# Shaping a minibinder against guanylate kinase

The binder covers a mixed surface on guanylate kinase: an alanine-rich helix, together with nearby loops and a strand that present proline, tyrosine and positively charged side chains. The binder itself is a helical protein of 69 residues.

Target sequence: MRRGVLLYGPPAAGKDTVTAALTELDSGYVLFPRLKIGTGKTRGYRMGTPEQLADLEARGDVIYRNDRYGNVYVVDRPGLDDVLDGGRTPVVHLGQMAGVERVAALFPARWVRVLLWCSKETTARRSPGRGDTDTVARLAAWDATQADLADHPQAGWELRIDTETTAPREAARSIDHLVRSTSSGS

Starting binder: MSRREIMEAFLDEFKEFLEENPEIAEQPEVAADIAQLEYLASLINSDLTEEEQQEILFEFMEILEDYFF

A model of the two together, with the target as the first chain:
């Protein structure tokens, strides 16, 4: 059975930490390395070229393309197929609801959609005065994510996790339970 | 505090962090990350909508995720 996890949340919500905890729990969970065209961070991506992207587009193999200020991030059909054909469960990180909706609608798999979040009030309280910048950063990211969520009020979630009150291992166990509960084997 | 002021404060703090952590500063992707952070800060101005500024700040914070969170 083809299964996957969509992790949505703001920066610093813990998408990498929860993914690492999933992989530790079961090595079949793997971070989906989105194709990235651009500069900056390379860790966690397949670095590509504009020619590769054009080729994918010509074949209809781009599931979701996200252009972010000179960088392009792609969820591609061959990339997802490679992970799933290996009998693994891809964990796809998404920062925009449009990606969650497109991947869930356009790629045939049983998707567990997970919202990683914290409330604005909780975010403010968790910064115990060790650095005003940390509080400001978290509130700024929260505002952007809230606006994105407000634009998608009918979004369906199998799981909502407050990453400030739920340890990464506990989050991973909850996700794994849902992934396993939709399958009779793999 | 305005979005620009937030971004400027983070950029200053990130540069101070790098001065205190030269082994991190030497990593190959750091120069490109600084350039991208500076580019994103340059896009913020009063002609942008609130939503446009939030999108730029979201991307700015995505870059900083590995360094502070």
């Amino acid at each position: 059975m083809r299964r996957g996890v969509l992790l949505y949340g703001p920066p610093a919500a813990g998408k990498d930490t929860v993914t690492a905890a999933l992989t530790e729990l079961d090595s079949g969970y793997v971070l989906f390395p989105r194709l990235k065209i651009g500069t900056g961070k390379t860790r966690g991506y397949r670095m590509g070229t504009p020619e590769q992207l054009a080729d994918l587009e010509a074949r209809g193999d781009v599931i979701y393309r996200n252009d972010r200020y000179g960088n392009v991030y792609v969820v591609d059909r061959p990339g997802l197929d490679d992970v799933l054909d290996g009998g693994r469960t891809p964990v796809v990180h998404l920062g925009q609801m449009a990606g969650v909706e497109r991947v869930a609608a356009l790629f045939p798999a049983r998707w567990v959609r997970v919202l990683l979040w914290c409330s604005k009030e909780t975010t403010a309280r968790r910064s115990p005065g060790r650095g005003d910048t940390d509080t400001v950063a978290r509130l700024a990211a929260w505002d952007a994510t809230q606006a994105d969520l407000a634009d998608h009020p009918q979004a369906g979630w199998e799981l909502r996790i407050d990453t400030e009150t739920t340890a990464p291992r506990e989050a991973a166990r909850s996700i794994d339970h849902l992934v396993r509960s939709t399958s009779s084997g793999s | 505090m305005s979005r620009r002021e937030i971004m400027e404060a983070f950029l200053d703090e990130f540069k101070e962090f790098l001065e205190e952590n030269p082994e991190i500063a030497e990593q190959p992707e750091v120069a490109a990350d600084i350039a991208q952070l500076e580019y994103l800060a340059s896009l913020i101005n009063s002609d942008l909508t609130e939503e446009e500024q939030q999108e730029i700040l979201f991307e700015f914070m995505e870059i900083l995720e590995d360094y502070f969170f």

All structures and binding effects here are model predictions, and experiments might show something different. Substitutions are always in the binder, and each variant is compared with the template, the best design so far.

## Along the target's alanine-rich helix

Problem: Binder Leu57 rests against target Ala140. How does L57Y fare?

Solution: The variant ranks far lower and is discarded. No reliable bound arrangement emerges, perhaps because a rigid ring fits this close-packed spot less easily than leucine.

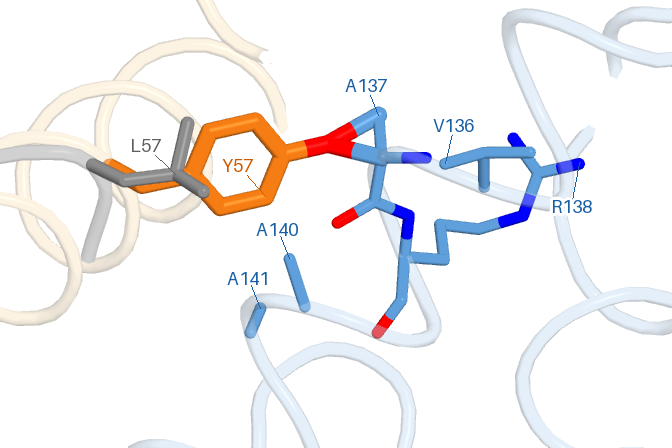
L57Y near target Ala137, Ala140 and Ala141, with the old side chain gray, the new one orange and target residues blue. Only one of the repeated predictions is pictured each time, with dashes for its possible hydrogen bonds; some don't hold up in repeat predictions, and the text doesn't count them.

Problem: Binder Glu13 hydrogen-bonds to target Thr133, and binder Gln54 lies against target Ala144. What follows from E13R/Q54N?

Solution: The pair is computed to be strongly favorable and enters the template. Arg13 forms a salt bridge with target Asp134, while the shorter Asn54 meets both target Ala140 and Ala144. Charge pairing and a snugger fit may both help, but their shares cannot be separated.

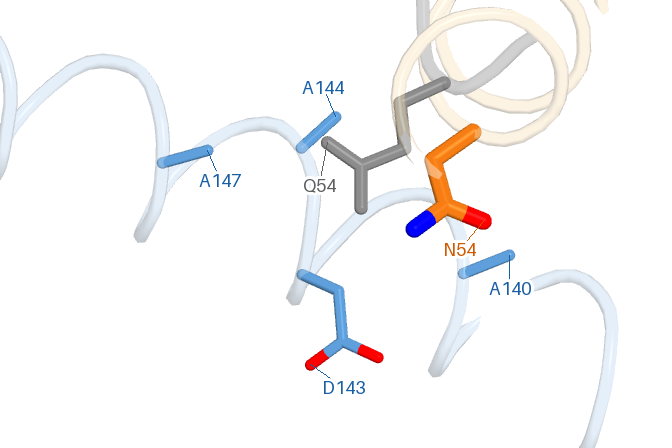
Q54N beside target Ala140, Asp143, Ala144 and Ala147.

## Around target Arg68 and Pro11

Problem: Binder Glu55 pairs with target Arg68. Binder Glu65 touches target Pro11, close to the like charge of target Asp16. What does E55Y/E65M do?

Solution: It ranks far below the template. Tyr55 only grazes target Arg68 and Tyr69, and Met65 contacts target Ala12. Losing the salt bridge may outweigh any relief from repulsion, though either substitution could be responsible.

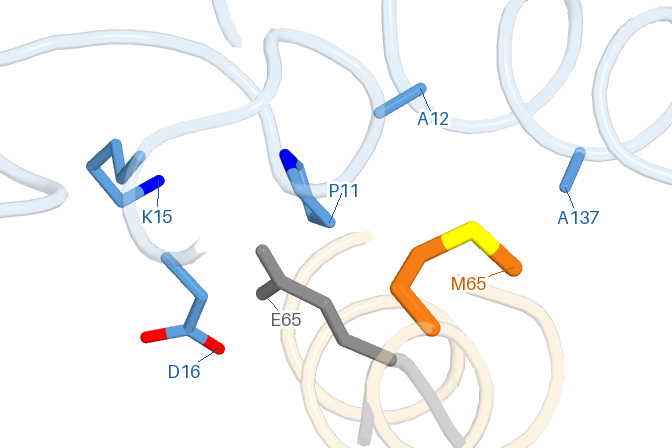
E65M near target Pro11, Ala12, Lys15 and Asp16.

Problem: Binder Arg13 pairs with target Asp134, while binder Phe58 nestles among target Pro11, Gly95, Ala141 and Ala144. Where does R13E/F58E rank?

Solution: Far lower, with no dependable placement of the binder. Plausibly, Glu13 gives up a charge attraction while Glu58 brings a carboxylate into a largely nonpolar hollow.

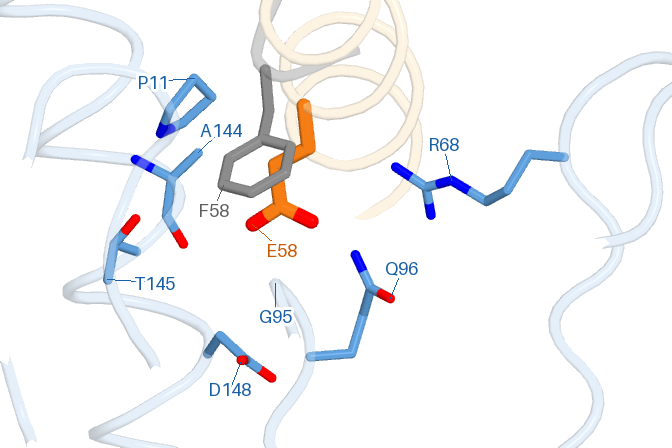
F58E among target Pro11, Gly95, Gln96 and Ala144.

## Around target Tyr69

Problem: Binder Tyr39 leans on target Tyr69. What happens when Y39F removes its hydroxyl?

Solution: The ranking is essentially unchanged, and the template keeps tyrosine. Phe39 makes the same contact, suggesting that the hydroxyl adds little.

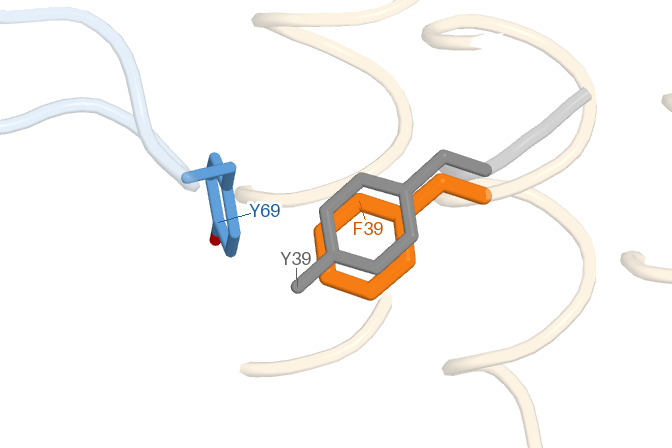
Y39F next to target Tyr69.

Problem: Binder Ile56 and Glu59 both touch target Tyr69, and Glu59 also lies along target Arg68, forming a salt bridge. How does I56Y/E59W compare?

Solution: The change is computed to be strongly unfavorable. Tyr56 still meets target Tyr69, and Trp59 spreads over target Arg68, Tyr69 and Tyr73. The salt bridge is gone, and the added aromatic bulk apparently cannot make up for it.

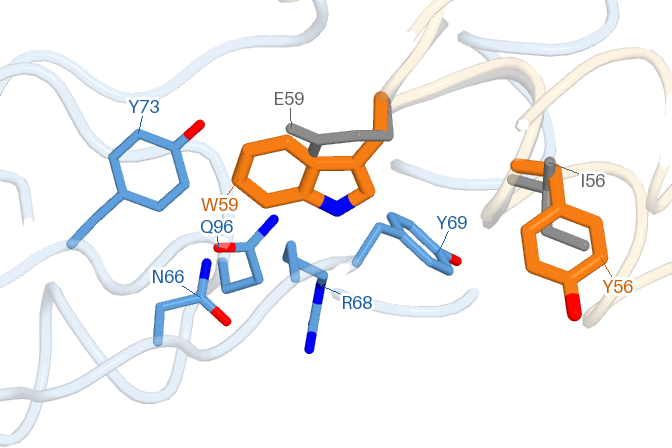
I56Y/E59W around target Arg68, Tyr69 and Tyr73.

## The target helix and its neighboring loops

Problem: Binder Phe58 sits between target Pro11, Gly95, Ala141 and Ala144. What is the effect of F58Q alone?

Solution: This variant ranks much lower. Gln58 hydrogen-bonds to target Gln96 and Thr145, but of the ring's partners it retains only Ala144. Binder Glu55 also loses its salt bridge. Nonpolar packing seems worth more here than new hydrogen bonds.

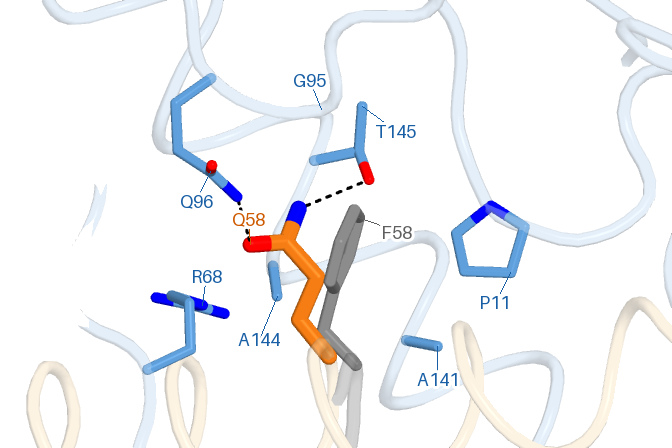
F58Q with target Pro11, Gln96, Ala144 and Thr145.

Problem: Binder Arg3 just brushes target Ala140. What comes of reversing its charge with R3E?

Solution: The substitution is computed to be about neutral, so Arg3 stays. Glu3 scarcely reaches target Val136, as might be expected of a peripheral position.

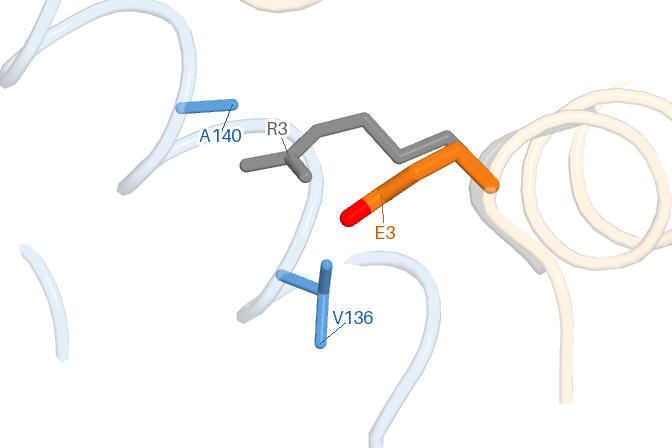
R3E near target Val136 and Ala140.

Problem: Binder Leu57 now covers target Ala137 and Ala140, while binder Glu59 engages target Arg68 and Tyr69. How does L57Y/E59Y rank?

Solution: Lower than the template. This time Tyr57 finds a place, touching both alanines and hydrogen-bonding to the backbone of target Ala137. Tyr59 adds hydrogen bonds to target Asn71 and Tyr73. However, target Arg68 loses its salt bridges to binder positions 55 and 59, which may cancel those gains.

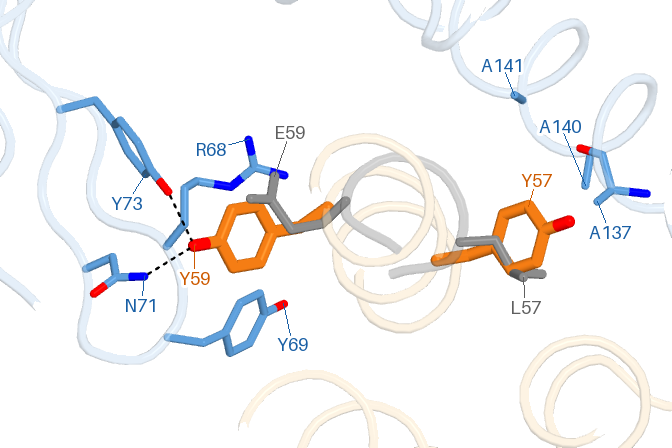
L57Y/E59Y with target Arg68, Asn71, Tyr73, Ala137 and Ala140.

Problem: With binder Leu57 still against target Ala137 and Ala140, what does L57W do?

Solution: Tryptophan is computed to be highly unfavorable, and the binder's position becomes uncertain. Together with the tyrosine variants, this suggests that leucine suits the alanine surface better than large rings do.

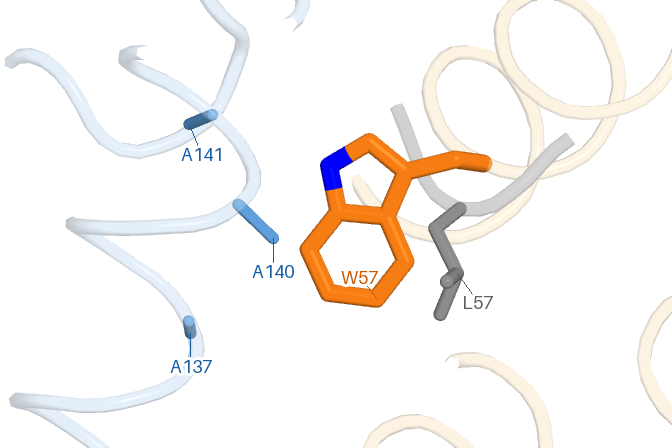
L57W facing target Ala137, Ala140 and Ala141.

Problem: Binder Glu55 pairs with target Arg68, and binder Phe58 occupies the hollow beside target Pro11 and Gly95. What is the result of E55I/F58H?

Solution: The variant ranks lower. Ile55 makes only glancing contacts and cannot form a salt bridge. His58 keeps much of the ring's packing and hydrogen-bonds to target Thr145, but loses target Gly95. The missing charge, the smaller and more polar ring, or both could explain the drop.

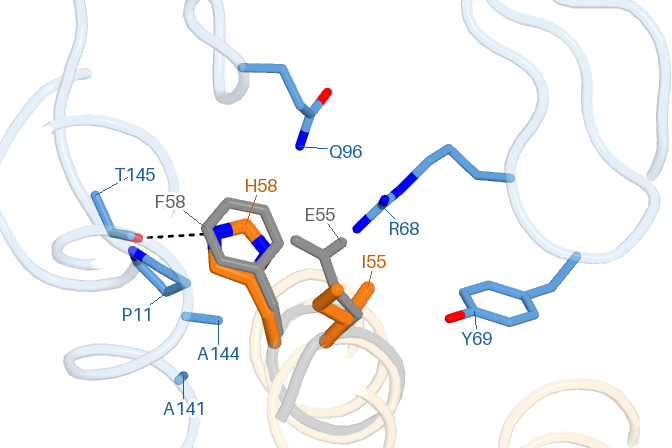
E55I/F58H amid target Pro11, Arg68, Ala144 and Thr145.

## Facing target Arg68

Problem: Binder Glu59 contacts target Arg68 and Tyr69, with a salt bridge to the arginine. How does the shorter acid of E59D fare?

Solution: It ranks higher and becomes the template. Asp59 preserves the same contacts, so these alone do not explain the gain. Elsewhere, binder Gln27 gains a hydrogen bond to target Arg43, and binder Glu62 a salt bridge to target Lys15. The shorter side chain may let the binder settle differently.

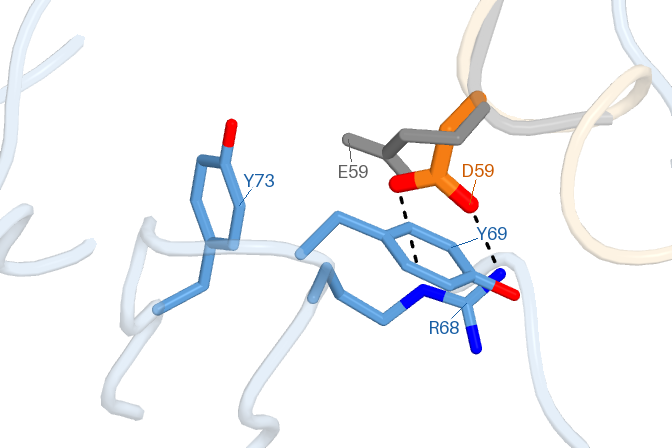
E59D beside target Arg68, Tyr69 and Tyr73.

Problem: Binder Asp59 now pairs with target Arg68 and touches target Tyr69. What does D59H change?

Solution: Histidine is computed to be unfavorable, and Asp59 stays. His59 touches both residues without the salt bridge, and binder Gln27 and Glu29 lose their bonds to target Arg43. A negative charge at position 59 therefore appears useful.

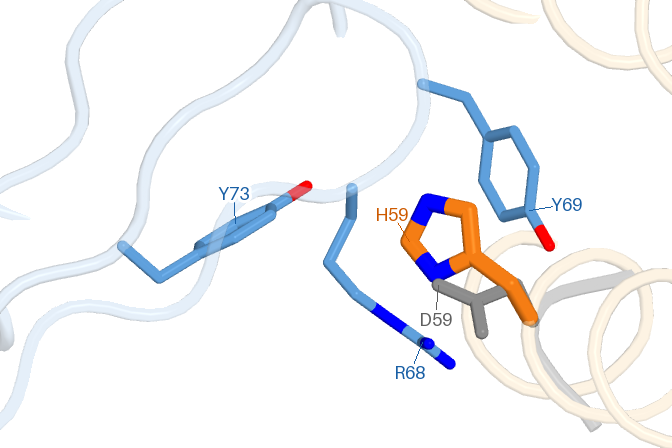
D59H beside target Arg68, Tyr69 and Tyr73.

## From target Arg43 across to the helix

Problem: Binder Glu29 touches target Lys41 and pairs with target Arg43. Binder Met61 spans target Pro11, Ala137, Arg138 and Ala141. Where does E29D/M61L rank?

Solution: It ranks far below the template. Asp29 trades the salt bridge for hydrogen bonds to target Thr42, and Leu61 keeps methionine's contacts except target Ala141. Reduced reach may matter at either position.

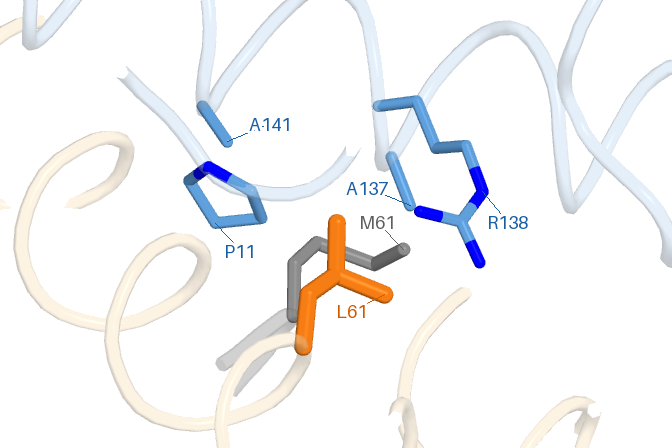
M61L among target Pro11, Ala137, Arg138 and Ala141.

Problem: Binder Asn54 fits against target Ala140 and Ala144. What follows from N54Y?

Solution: The substitution is computed to be strongly unfavorable. Tyr54 contacts target Asp143 and Ala144 but leaves Ala140, and the binder's bonds to target Arg43 disappear. The bulky ring probably shifts how the binder sits.

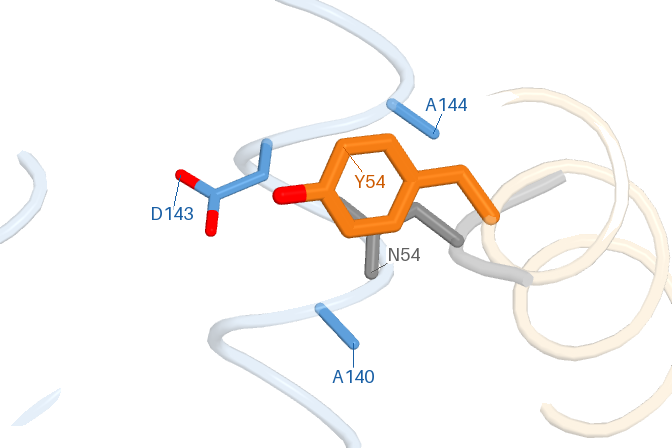
N54Y near target Ala140, Asp143 and Ala144.

## The whole interface

The best design carries E13R/Q54N/E59D. It ranks far higher than the start, and its interface is predicted with confidence.

Final binder: MSRREIMEAFLDRFKEFLEENPEIAEQPEVAADIAQLEYLASLINSDLTEEEQNEILFDFMEILEDYFF

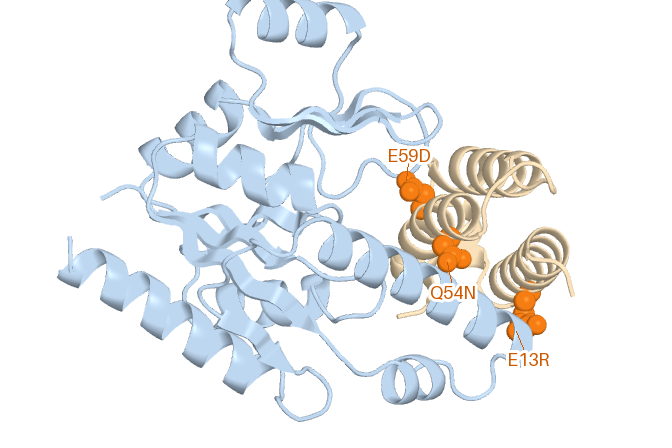
The final complex, with the target pale blue, the binder pale orange and the E13R/Q54N/E59D side chains as orange spheres.

The predictions favor a closely fitted nonpolar center: binder Leu57, Phe58 and Met61 against the target's alanine-rich helix and Pro11, with compact Asn54 alongside. Binder Tyr39, Leu40, Leu43 and Ile56 form another patch around target Tyr69, where phenylalanine serves about as well at position 39.

Around this packing, the predictions favor complementary charges: binder Arg13 with target Asp134, binder Glu29 with target Arg43, and binder Asp59 with target Arg68. The evidence is clearest for the short acid at 59, since positions 13, 29 and 61 change only in combination with others. The predictions argue against large aromatics at binder positions 54 and 57, polar replacements for Phe58, and giving up the charge at 59 for extra contact.